The target is an Hpt domain-containing protein from Phaeodactylibacter sp.

Target sequence: MPYRYIDLSYLGIIAGEDAETRKQLLALLIEDLEEQLPALGQLFRQQDWPALFSVSHHLKSTFAFAGNEGMTSANRLIERHLREAPDGPQQDFIAAQVEAMESLLPQVLAELRQEYQKT

Starting minibinder sequence: MSEEEEELEKLKELLEFMLEMFLEFYERKSKNPEIAVEKEEIKKKVKKVLDSDEATEEDYEKLFRYLRKLFRKAVKDANEREARRRRRRRR

Predicted structure:
């Protein structure tokens, strides 16, 4: 049954047929999103651009395995912008991307938790 | 960019993401010394394939299978450690 906000194709490649591995990967994704996405927003508000870049880089794999295109696209724009703006980034541009990711988070988490509980 | 080049780029990206997820799981949940040796070996093999202009789809598939095997081993180790911790706890 297809989910609306997640796509677990990549997670399936890692887990294969091992249900225990799949369950642990889902738990890791949920924990990481709950910790790191709020941290991303906080680092933006603190204007800590090196730390923001580091967390954005870390989240690339997390977003890829959650399989949400909106989060993946927004995060790619943040990482690229920070790489290309050595004198300081356009803050309203980054704010738009952070807001996009934050708005998706409740739905992504709900579907990941739903999948986690099915095991 | 050709369709073949796009497919290889996707394989590179997936391999990087799989390695990152394994390393994160290891650091959070496993830390078994036996797996630590294999962890360092897979990091080297992945880097070699990603840096190679001659890597084939088969080279990526071999590493996918090896990473999946390591992931299962790390999960099994993490579950066994958790089971031992529960037996030792008192209320």
């Amino acid at each position: 049954m297809p989910y609306r906000y997640i796509d677990l194709s990549y997670l399936g490649i890692i887990a294969g047929e091992d249900a225990e591995t799949r369950k642990q990967l889902l738990a890791l994704l949920i924990e990481d999103l709950e910790e790191q996405l709020p941290a991303l927003g906080q680092l933006f508000r603190q204007q800590d651009w090196p730390a923001l870049f580091s967390v954005s880089h870390h989240l690339k794999s997390t977003f890829a395995f959650a399989g949400n295109e909106g989060m993946t696209s927004a995060n790619r724009l943040i990482e690229r912008h920070l790489r290309e703006a050595p004198d300081g980034p356009q803050q309203d541009f980054i704010a738009a991307q952070v807001e996009a990711m934050e708005s998706l988070l409740p739905q992504v988490l709900a579907e990941l938790r739903q999948e986690y509980q099915k095991t | 960019m050709s369709e073949e080049e796009e497919e290889l780029e996707k394989l590179k990206e997936l391999l990087e993401f799989m390695l990152e997820m394994f390393l994160e799981f290891y650091e959070r949940k496993s830390k078994n010394p036996e797996i630590a040796v294999e962890k360092e070996e897979i990091k080297k093999k992945v880097k070699k394939v990603l840096d190679s202009d001659e890597a084939t789809e088969e080279d990526y598939e071999k590493l996918f299978r090896y990473l999946r095997k390591l992931f299962r081993k790390a999960v099994k180790d993490a579950n066994e450690r958790e089971a031992r911790r529960r037996r030792r706890r008192r209320r």

All structures and outcomes described here were predicted by computer, and none was measured in a laboratory.

The first mutant was R28H/R68V/F71V. In the starting binder, Arg28 formed salt bridges with target Glu31, Asp32 and Glu35, Arg68 hydrogen-bonded to the backbone of target Ile13, and Phe71 rested against target Ile14 and Leu25. The mutant came out far behind in the prediction, so the starting sequence remained the working design. The binder shifted, with its His28 lying against target His58 and its Val71 no longer reaching target Leu25. Lost charge pairing and reduced hydrophobic contact probably both contributed.

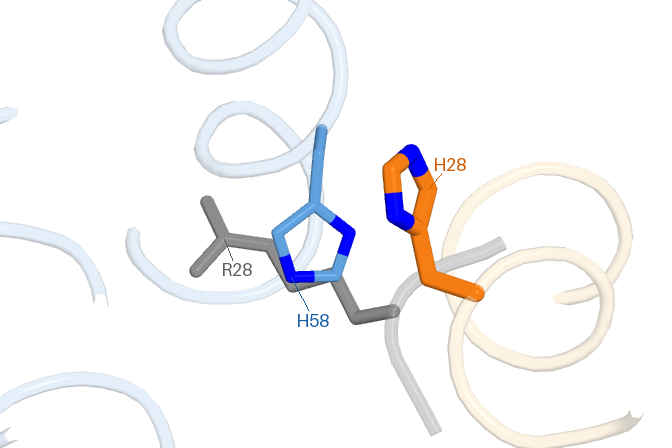
R28H near target His58, with the old binder overlaid on the new pose, the old side chain gray, the new one orange and the target blue. Here and below, any dashes link polar atoms that lie close in one sampled model; the text follows the consensus of the predictions, so the two can differ.

R68Q/N79V changed binder Arg68, with its backbone hydrogen bond, and Asn79, which hydrogen-bonded to target Glu20 and Gln24. The pair ranked worse and was dropped. Binder Gln68 kept the backbone bond, while Val79 could offer only nonpolar contact with target Gln24 and Leu28. The missing polar anchor may explain why the binder moved, drawing its Phe17 away from target Lys60, Ser61 and Ala64.

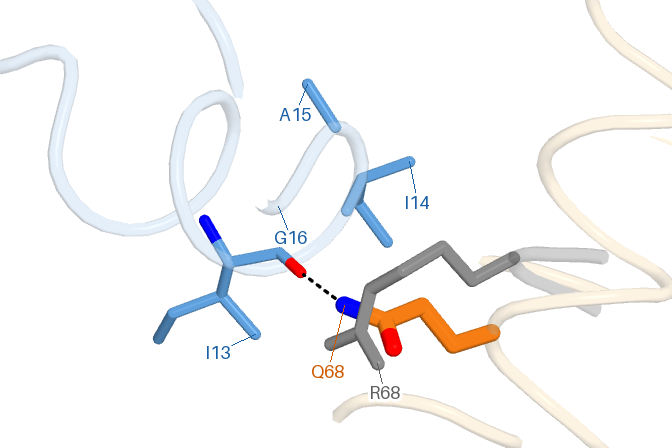
R68Q beside target Ile13, Ile14, Ala15 and Gly16.

E13L/L14M replaced binder Glu13, which grazed target Tyr10, and Leu14, which lay against target Tyr10 and Ile13. This was predicted to impair binding. Binder Leu13 reached target Ser61, and Met14 exchanged target Tyr10 for Phe65. Farther away, binder Phe71 lost target Ile14, so the new packing may have come at the expense of existing contacts.

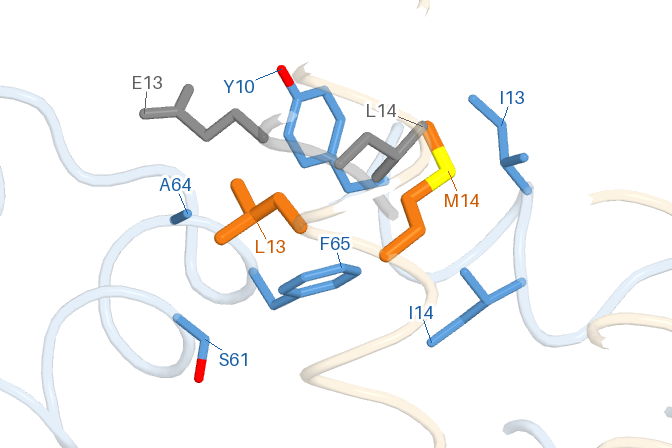
L14M and E13L among target Tyr10, Ile13, Ser61 and Phe65.

L14I/F71D/N79H altered the binder leucine beside target Tyr10 and Ile13, the phenylalanine on target Ile14 and Leu25, and the asparagine bonded to target Glu20 and Gln24. Predicted affinity decreased sharply, and the binder could not be placed reliably. A carboxylate facing hydrophobic side chains makes F71D a likely culprit, although the mutations were not separated.

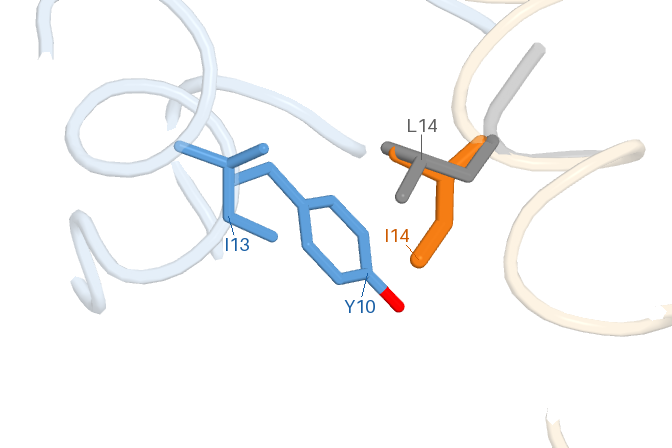
L14I with target Tyr10 and Ile13.

In M18I/R68S/V75I, the outgoing binder residues were Met18 on target Ile14, Arg68 at the target Ile13 backbone, and Val75 against target Glu20, Thr21 and Gln24. The combination was computed to be unfavorable. Binder Ile18 still touched target Ile14, and Ile75 traded target Glu20 for Leu25. Binder Ser68 seemed too short to keep the backbone bond, which may account for part of the loss.

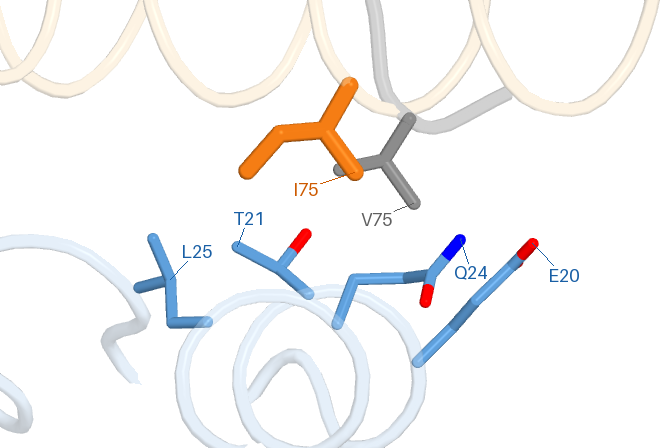
V75I against target Glu20, Thr21, Gln24 and Leu25.

M18I/F25W/R68W revisited binder Met18 and Arg68, the partners of target Ile14 and Ile13, and enlarged binder Phe25, which covered target Gln24 and Leu28. It ranked far worse. No dependable bound arrangement emerged, leaving no contacts to inspect, but the bulky tryptophans may have crowded the interface.

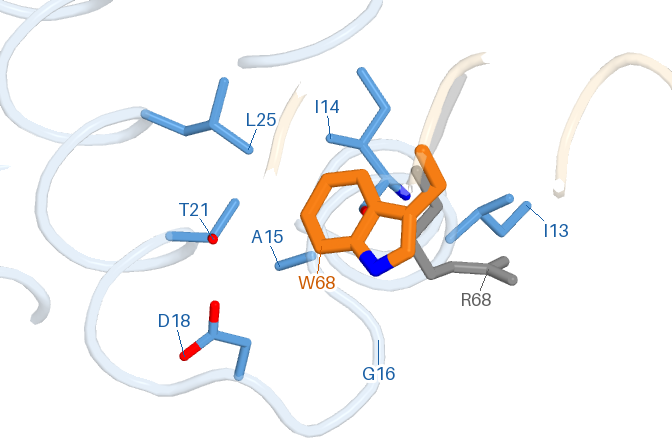
R68W overlaid on the earlier design's pose, near target Ile13, Ile14, Gly16 and Asp18.

Next came E13M/E24D/K29H. Binder Glu13 brushed target Tyr10, Glu24 lay on target Leu28 and His58 close to the like-charged Asp32, and Lys29 paired with target Glu31. The prediction put this mutant far behind. Binder Asp24 hydrogen-bonded to target Ser61 and His29 to target Asp32, but the binder moved and its Phe17 left target Lys60, Ser61 and Phe65. The new bonds apparently did not repay the lost salt bridge and packing.

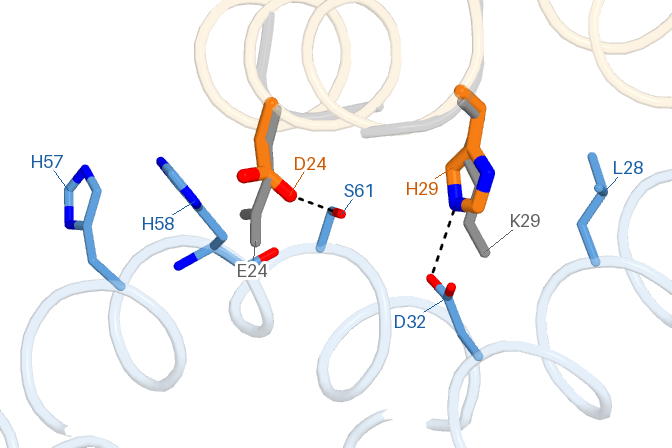
E24D and K29H near target Asp32, His58 and Ser61, with the old binder overlaid on the new pose.

E24K/K29L/R72A reversed the binder's charge near target Asp32, removed the lysine paired with target Glu31, and shortened the arginine resting on target Asp18. Predicted affinity decreased. Binder Lys24 formed a salt bridge with target Asp32 and hydrogen bonds to target His58, Ser61 and Thr62, whereas binder Leu29 and Ala72 hardly reached the target. Those losses probably outweighed an attractive local gain.

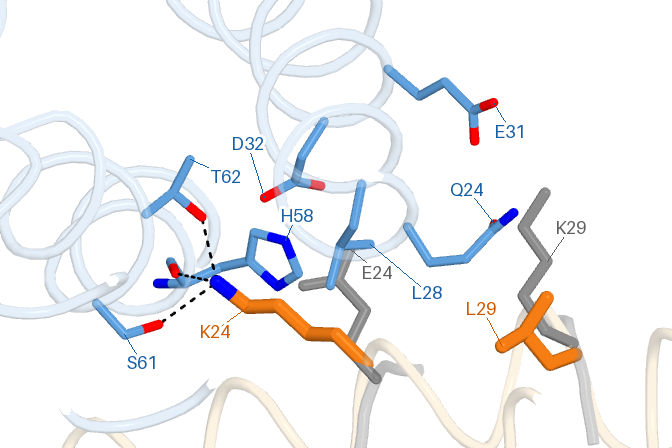
E24K and K29L with target Gln24, Glu31, Asp32, His58, Ser61 and Thr62.

E20I/F71G changed binder Glu20, only lightly in contact with target Ser61, and removed the ring covering target Ile14 and Leu25. It was computed to be strongly unfavorable. Binder Ile20 found no lasting partner, Gly71 scarcely met target Ile14, and the pose changed. Glycine has no side chain, so it likely left a gap over this hydrophobic patch.

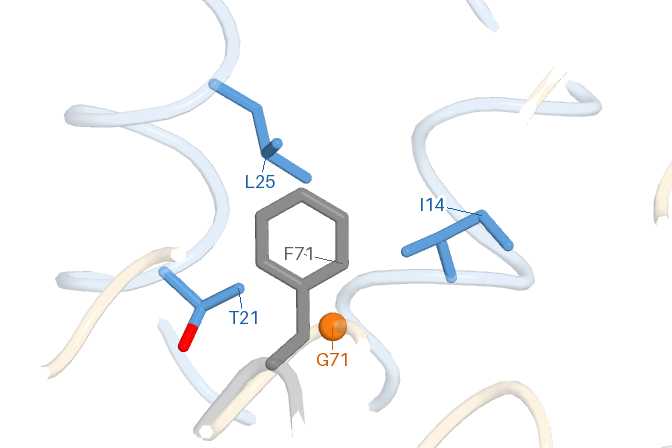
F71G facing target Ile14, Thr21 and Leu25.

E20N/M21L replaced the same marginal glutamate along with binder Met21, which sat among target Leu28, Leu29, Ser61 and Phe65. This mutant came out ahead in the prediction and became the working design. Binder Leu21 settled against target Leu25, Leu28 and Phe65, Arg68 gained contact with target Ile14, and Asn20 only skimmed target Ser61. A branched, less flexible leucine may suit this nonpolar surface better than methionine, though removing the neighboring charge could also have helped.

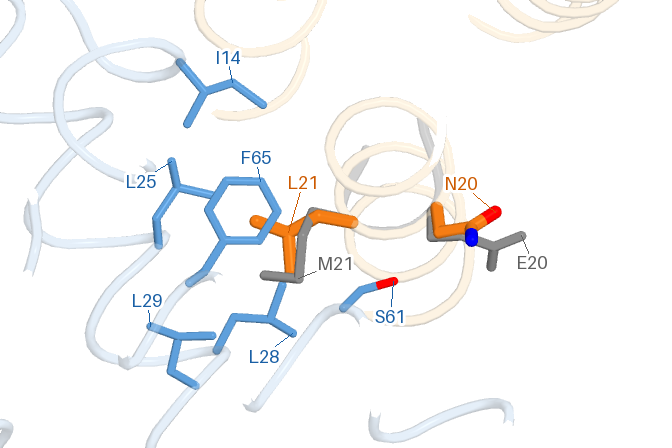
M21L and E20N among target Leu25, Leu28, Leu29, Ser61 and Phe65.

On that background, E24D/R28N/V75G shortened binder Glu24 on target Leu28 and His58, Arg28, now paired with target Asp32 and Glu35, and Val75 on target Glu20, Thr21 and Gln24. The mutant ranked far worse and had no trustworthy docked position. Giving up charge pairing on the binder's first helix and packing on its third may have removed too much support at once.

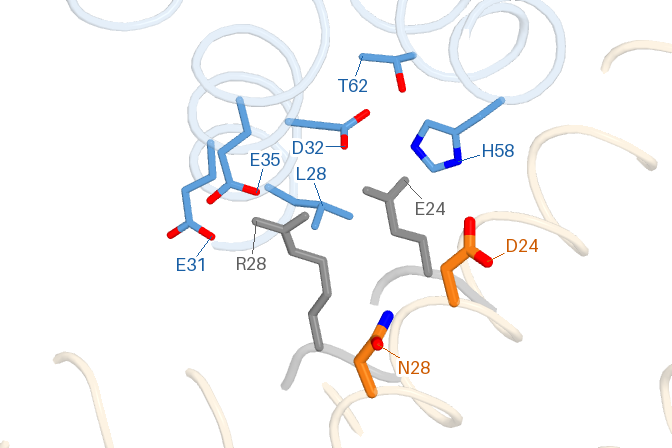
E24D and R28N overlaid on the earlier design's pose, near target Leu28, Asp32, Glu35 and His58.

L14P/F17V/R68H affected binder Leu14 on target Tyr10, Ile13 and Phe65, Phe17 on target Lys60, Ser61, Ala64 and Phe65, and Arg68 at target Ile13 and Ile14. It was predicted to impair binding severely. Binder Pro14 and Val17 both lacked contact with target Phe65, while His68 bonded to the target Ile14 backbone. Besides the lost packing, proline may have strained the first helix, since it cannot donate a backbone hydrogen bond.

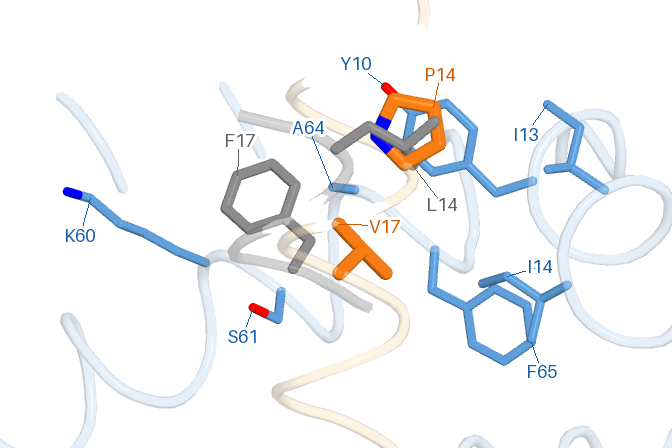
F17V and L14P with target Tyr10, Ile13, Ile14, Ser61 and Phe65.

L21K/R72K/V75E exchanged binder Leu21 on target Leu25, Leu28 and Phe65, Arg72 paired with target Asp18, and Val75 on target Glu20, Thr21 and Gln24. Predicted affinity fell steeply. In a shifted pose, binder Lys21 left target Leu25 and Phe65 and paired with Asp32, while binder Glu75 retained only target Gln24. Binder Lys72 preserved its salt bridge, so the charges introduced at hydrophobic positions were the likelier cause.

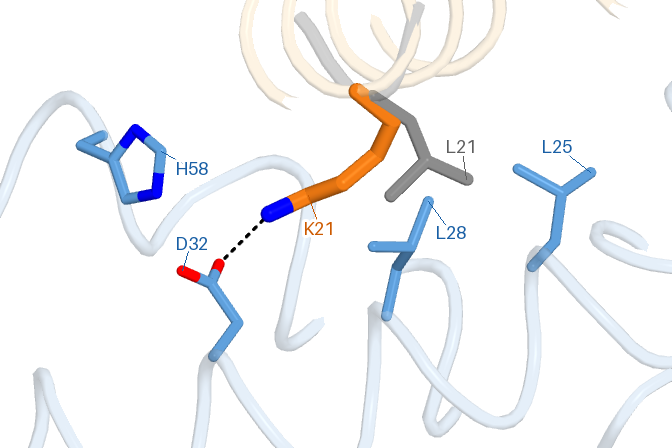
L21K near target Leu25, Leu28, Asp32 and His58, with the old binder overlaid on the new pose.

F17D/E24F put an acid in place of the binder ring on target Lys60, Ser61, Ala64 and Phe65, and a ring in place of the acid beside target Leu28, Asp32 and His58. The prediction was essentially unchanged, and the pair was not adopted. Binder Asp17 formed a salt bridge with target Lys60 and a hydrogen bond with target Ser61. Binder Phe24 covered target Leu28, Asp32 and His58 without charge repulsion. These gains may have been offset by reduced packing at position 17 and the loss of binder Arg28's bridge to target Asp32.

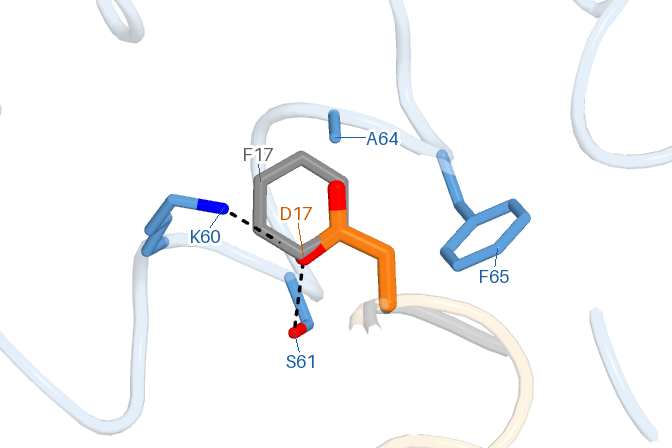
F17D beside target Lys60, Ser61, Ala64 and Phe65.

R28M/N79Q replaced the binder arginine bridging to target Asp32 and Glu35 and lengthened the asparagine bonded to target Glu20 and Gln24. It finished far behind the working design, with no reliable complex predicted. Methionine cannot form salt bridges, which points to the lost charge, although the longer amide may also have fitted poorly.

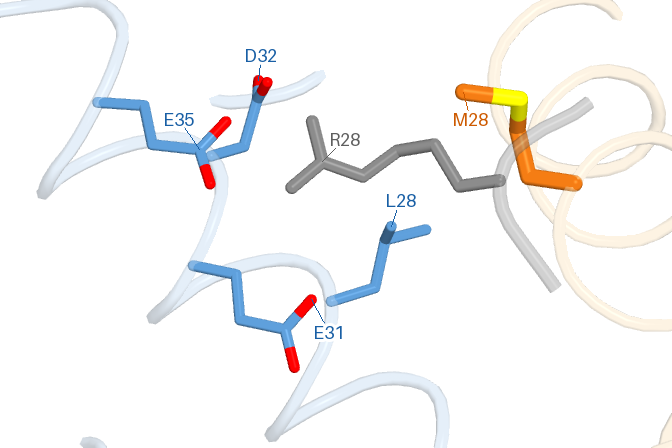
R28M overlaid on the earlier design's pose, near target Leu28, Glu31, Asp32 and Glu35.

L21A/K29H trimmed the binder leucine on target Leu25, Leu28 and Phe65 and replaced the lysine paired with target Glu31. The result was computed to be highly unfavorable, and the binder's placement became uncertain. Alanine probably left the hydrophobic surface uncovered, while histidine, usually uncharged, would be a poor partner for a glutamate.

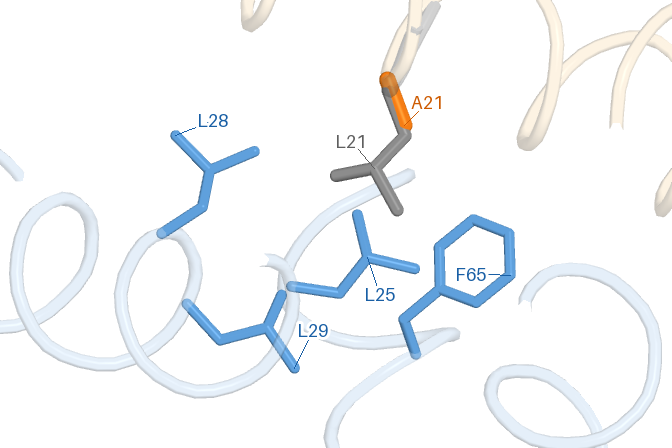
L21A overlaid on the earlier design's pose, among target Leu25, Leu28, Leu29 and Phe65.

E13Q/R28K/R68K changed binder Glu13, now faintly touching target Arg76, Arg28, paired with target Asp32 and Glu35, and Arg68, at target Ile13 and Ile14. It ranked about level with the working design, which was retained. Binder Gln13 had no persistent contact, Lys28 kept a bridge to target Asp32, and Lys68 lay on target Ile14 without the backbone bond. Since every mutant that removed the charge at position 28 had ranked far worse, positive charge there appeared to matter more than arginine itself.

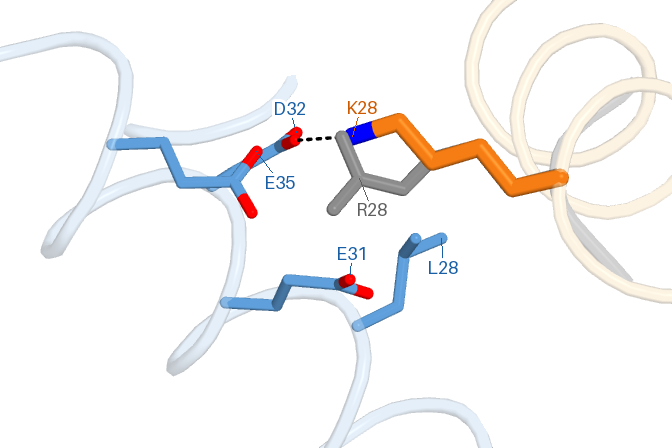
R28K facing target Leu28, Glu31, Asp32 and Glu35.

F17D/E24F/F71L repeated the earlier exchange of the binder ring by target Lys60 and the acid by target Asp32, and also replaced binder Phe71 on target Ile14 and Leu25. It was predicted to improve binding, and all three mutations entered the working design. Binder Leu71 touched target Thr21 as well as Ile14 and Leu25. Binder Asp17 engaged target Tyr10 alongside Lys60 and Ser61, and binder Phe24 again covered target Leu28, Asp32 and His58. Because F17D/E24F alone had been neutral, F71L made the difference in this background, perhaps because leucine fitted the patch more closely than a flat ring.

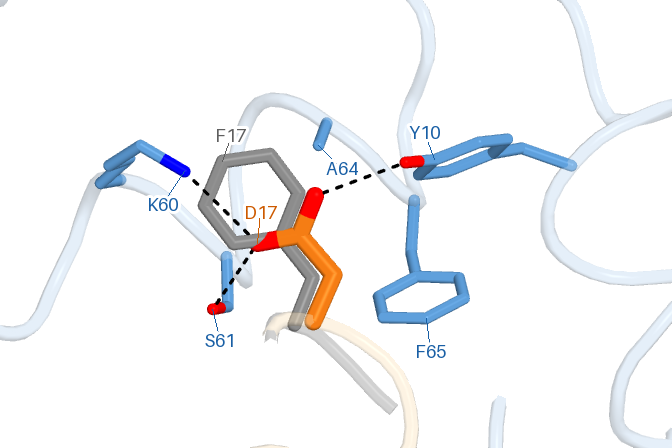
F17D with target Tyr10, Lys60, Ser61, Ala64 and Phe65.

R68Q/R72Q neutralized binder Arg68, at target Ile13 and Ile14, and Arg72, resting on target Asp18. Predicted affinity held about steady, and the mutations were not kept. Binder Gln68 bonded to the backbones of target Ile13 and Ile14, and Gln72 still lay on target Asp18. Long polar side chains seemed sufficient here, even without a charge.

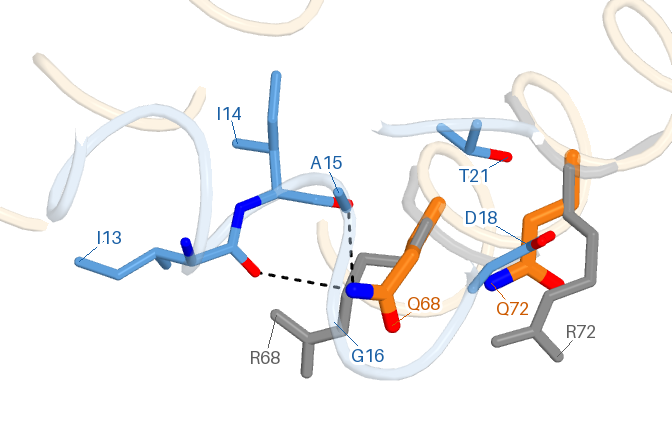
R68Q and R72Q near target Ile13, Ile14, Gly16 and Asp18.

The best design overall carried F17D/E20N/M21L/E24F/F71L. It ranked far better than the starting binder, and its interface was predicted with confidence.

Final sequence: MSEEEEELEKLKELLEDMLNLFLFFYERKSKNPEIAVEKEEIKKKVKKVLDSDEATEEDYEKLFRYLRKLLRKAVKDANEREARRRRRRRR

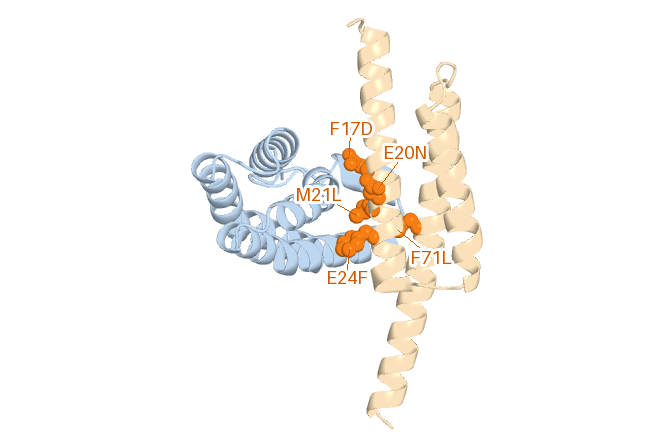
The whole final complex, with the target pale blue, the binder pale orange and the side chains that differ from the start as orange spheres.

Taken together, the predictions favored a binder whose first and third helices covered the target's hydrophobic surface around Ile14, Leu25, Leu28 and Phe65. Leucine served best at binder positions 21 and 71, supported by Leu14, Met18, Phe25 and Val75. Mutants that put a charged or much smaller side chain at 21, 71 or 75 all ranked far worse, though each carried other mutations too.

Around that core, the predictions favored positive charges at binder positions 28 and 29, facing the acidic patch of target Glu31, Asp32 and Glu35, and asparagine at 79, bonded to target Gln24. The best design combined binder Asp17, facing target Tyr10, Lys60 and Ser61, with Phe24 over target Leu28 and His58 and Asn20 bonded to target Ser61. Binder positions 68 and 72 tolerated several long polar side chains. The predictions argued against proline within the first helix, paired tryptophans at 25 and 68, and any new polar contact gained at the cost of the hydrophobic core.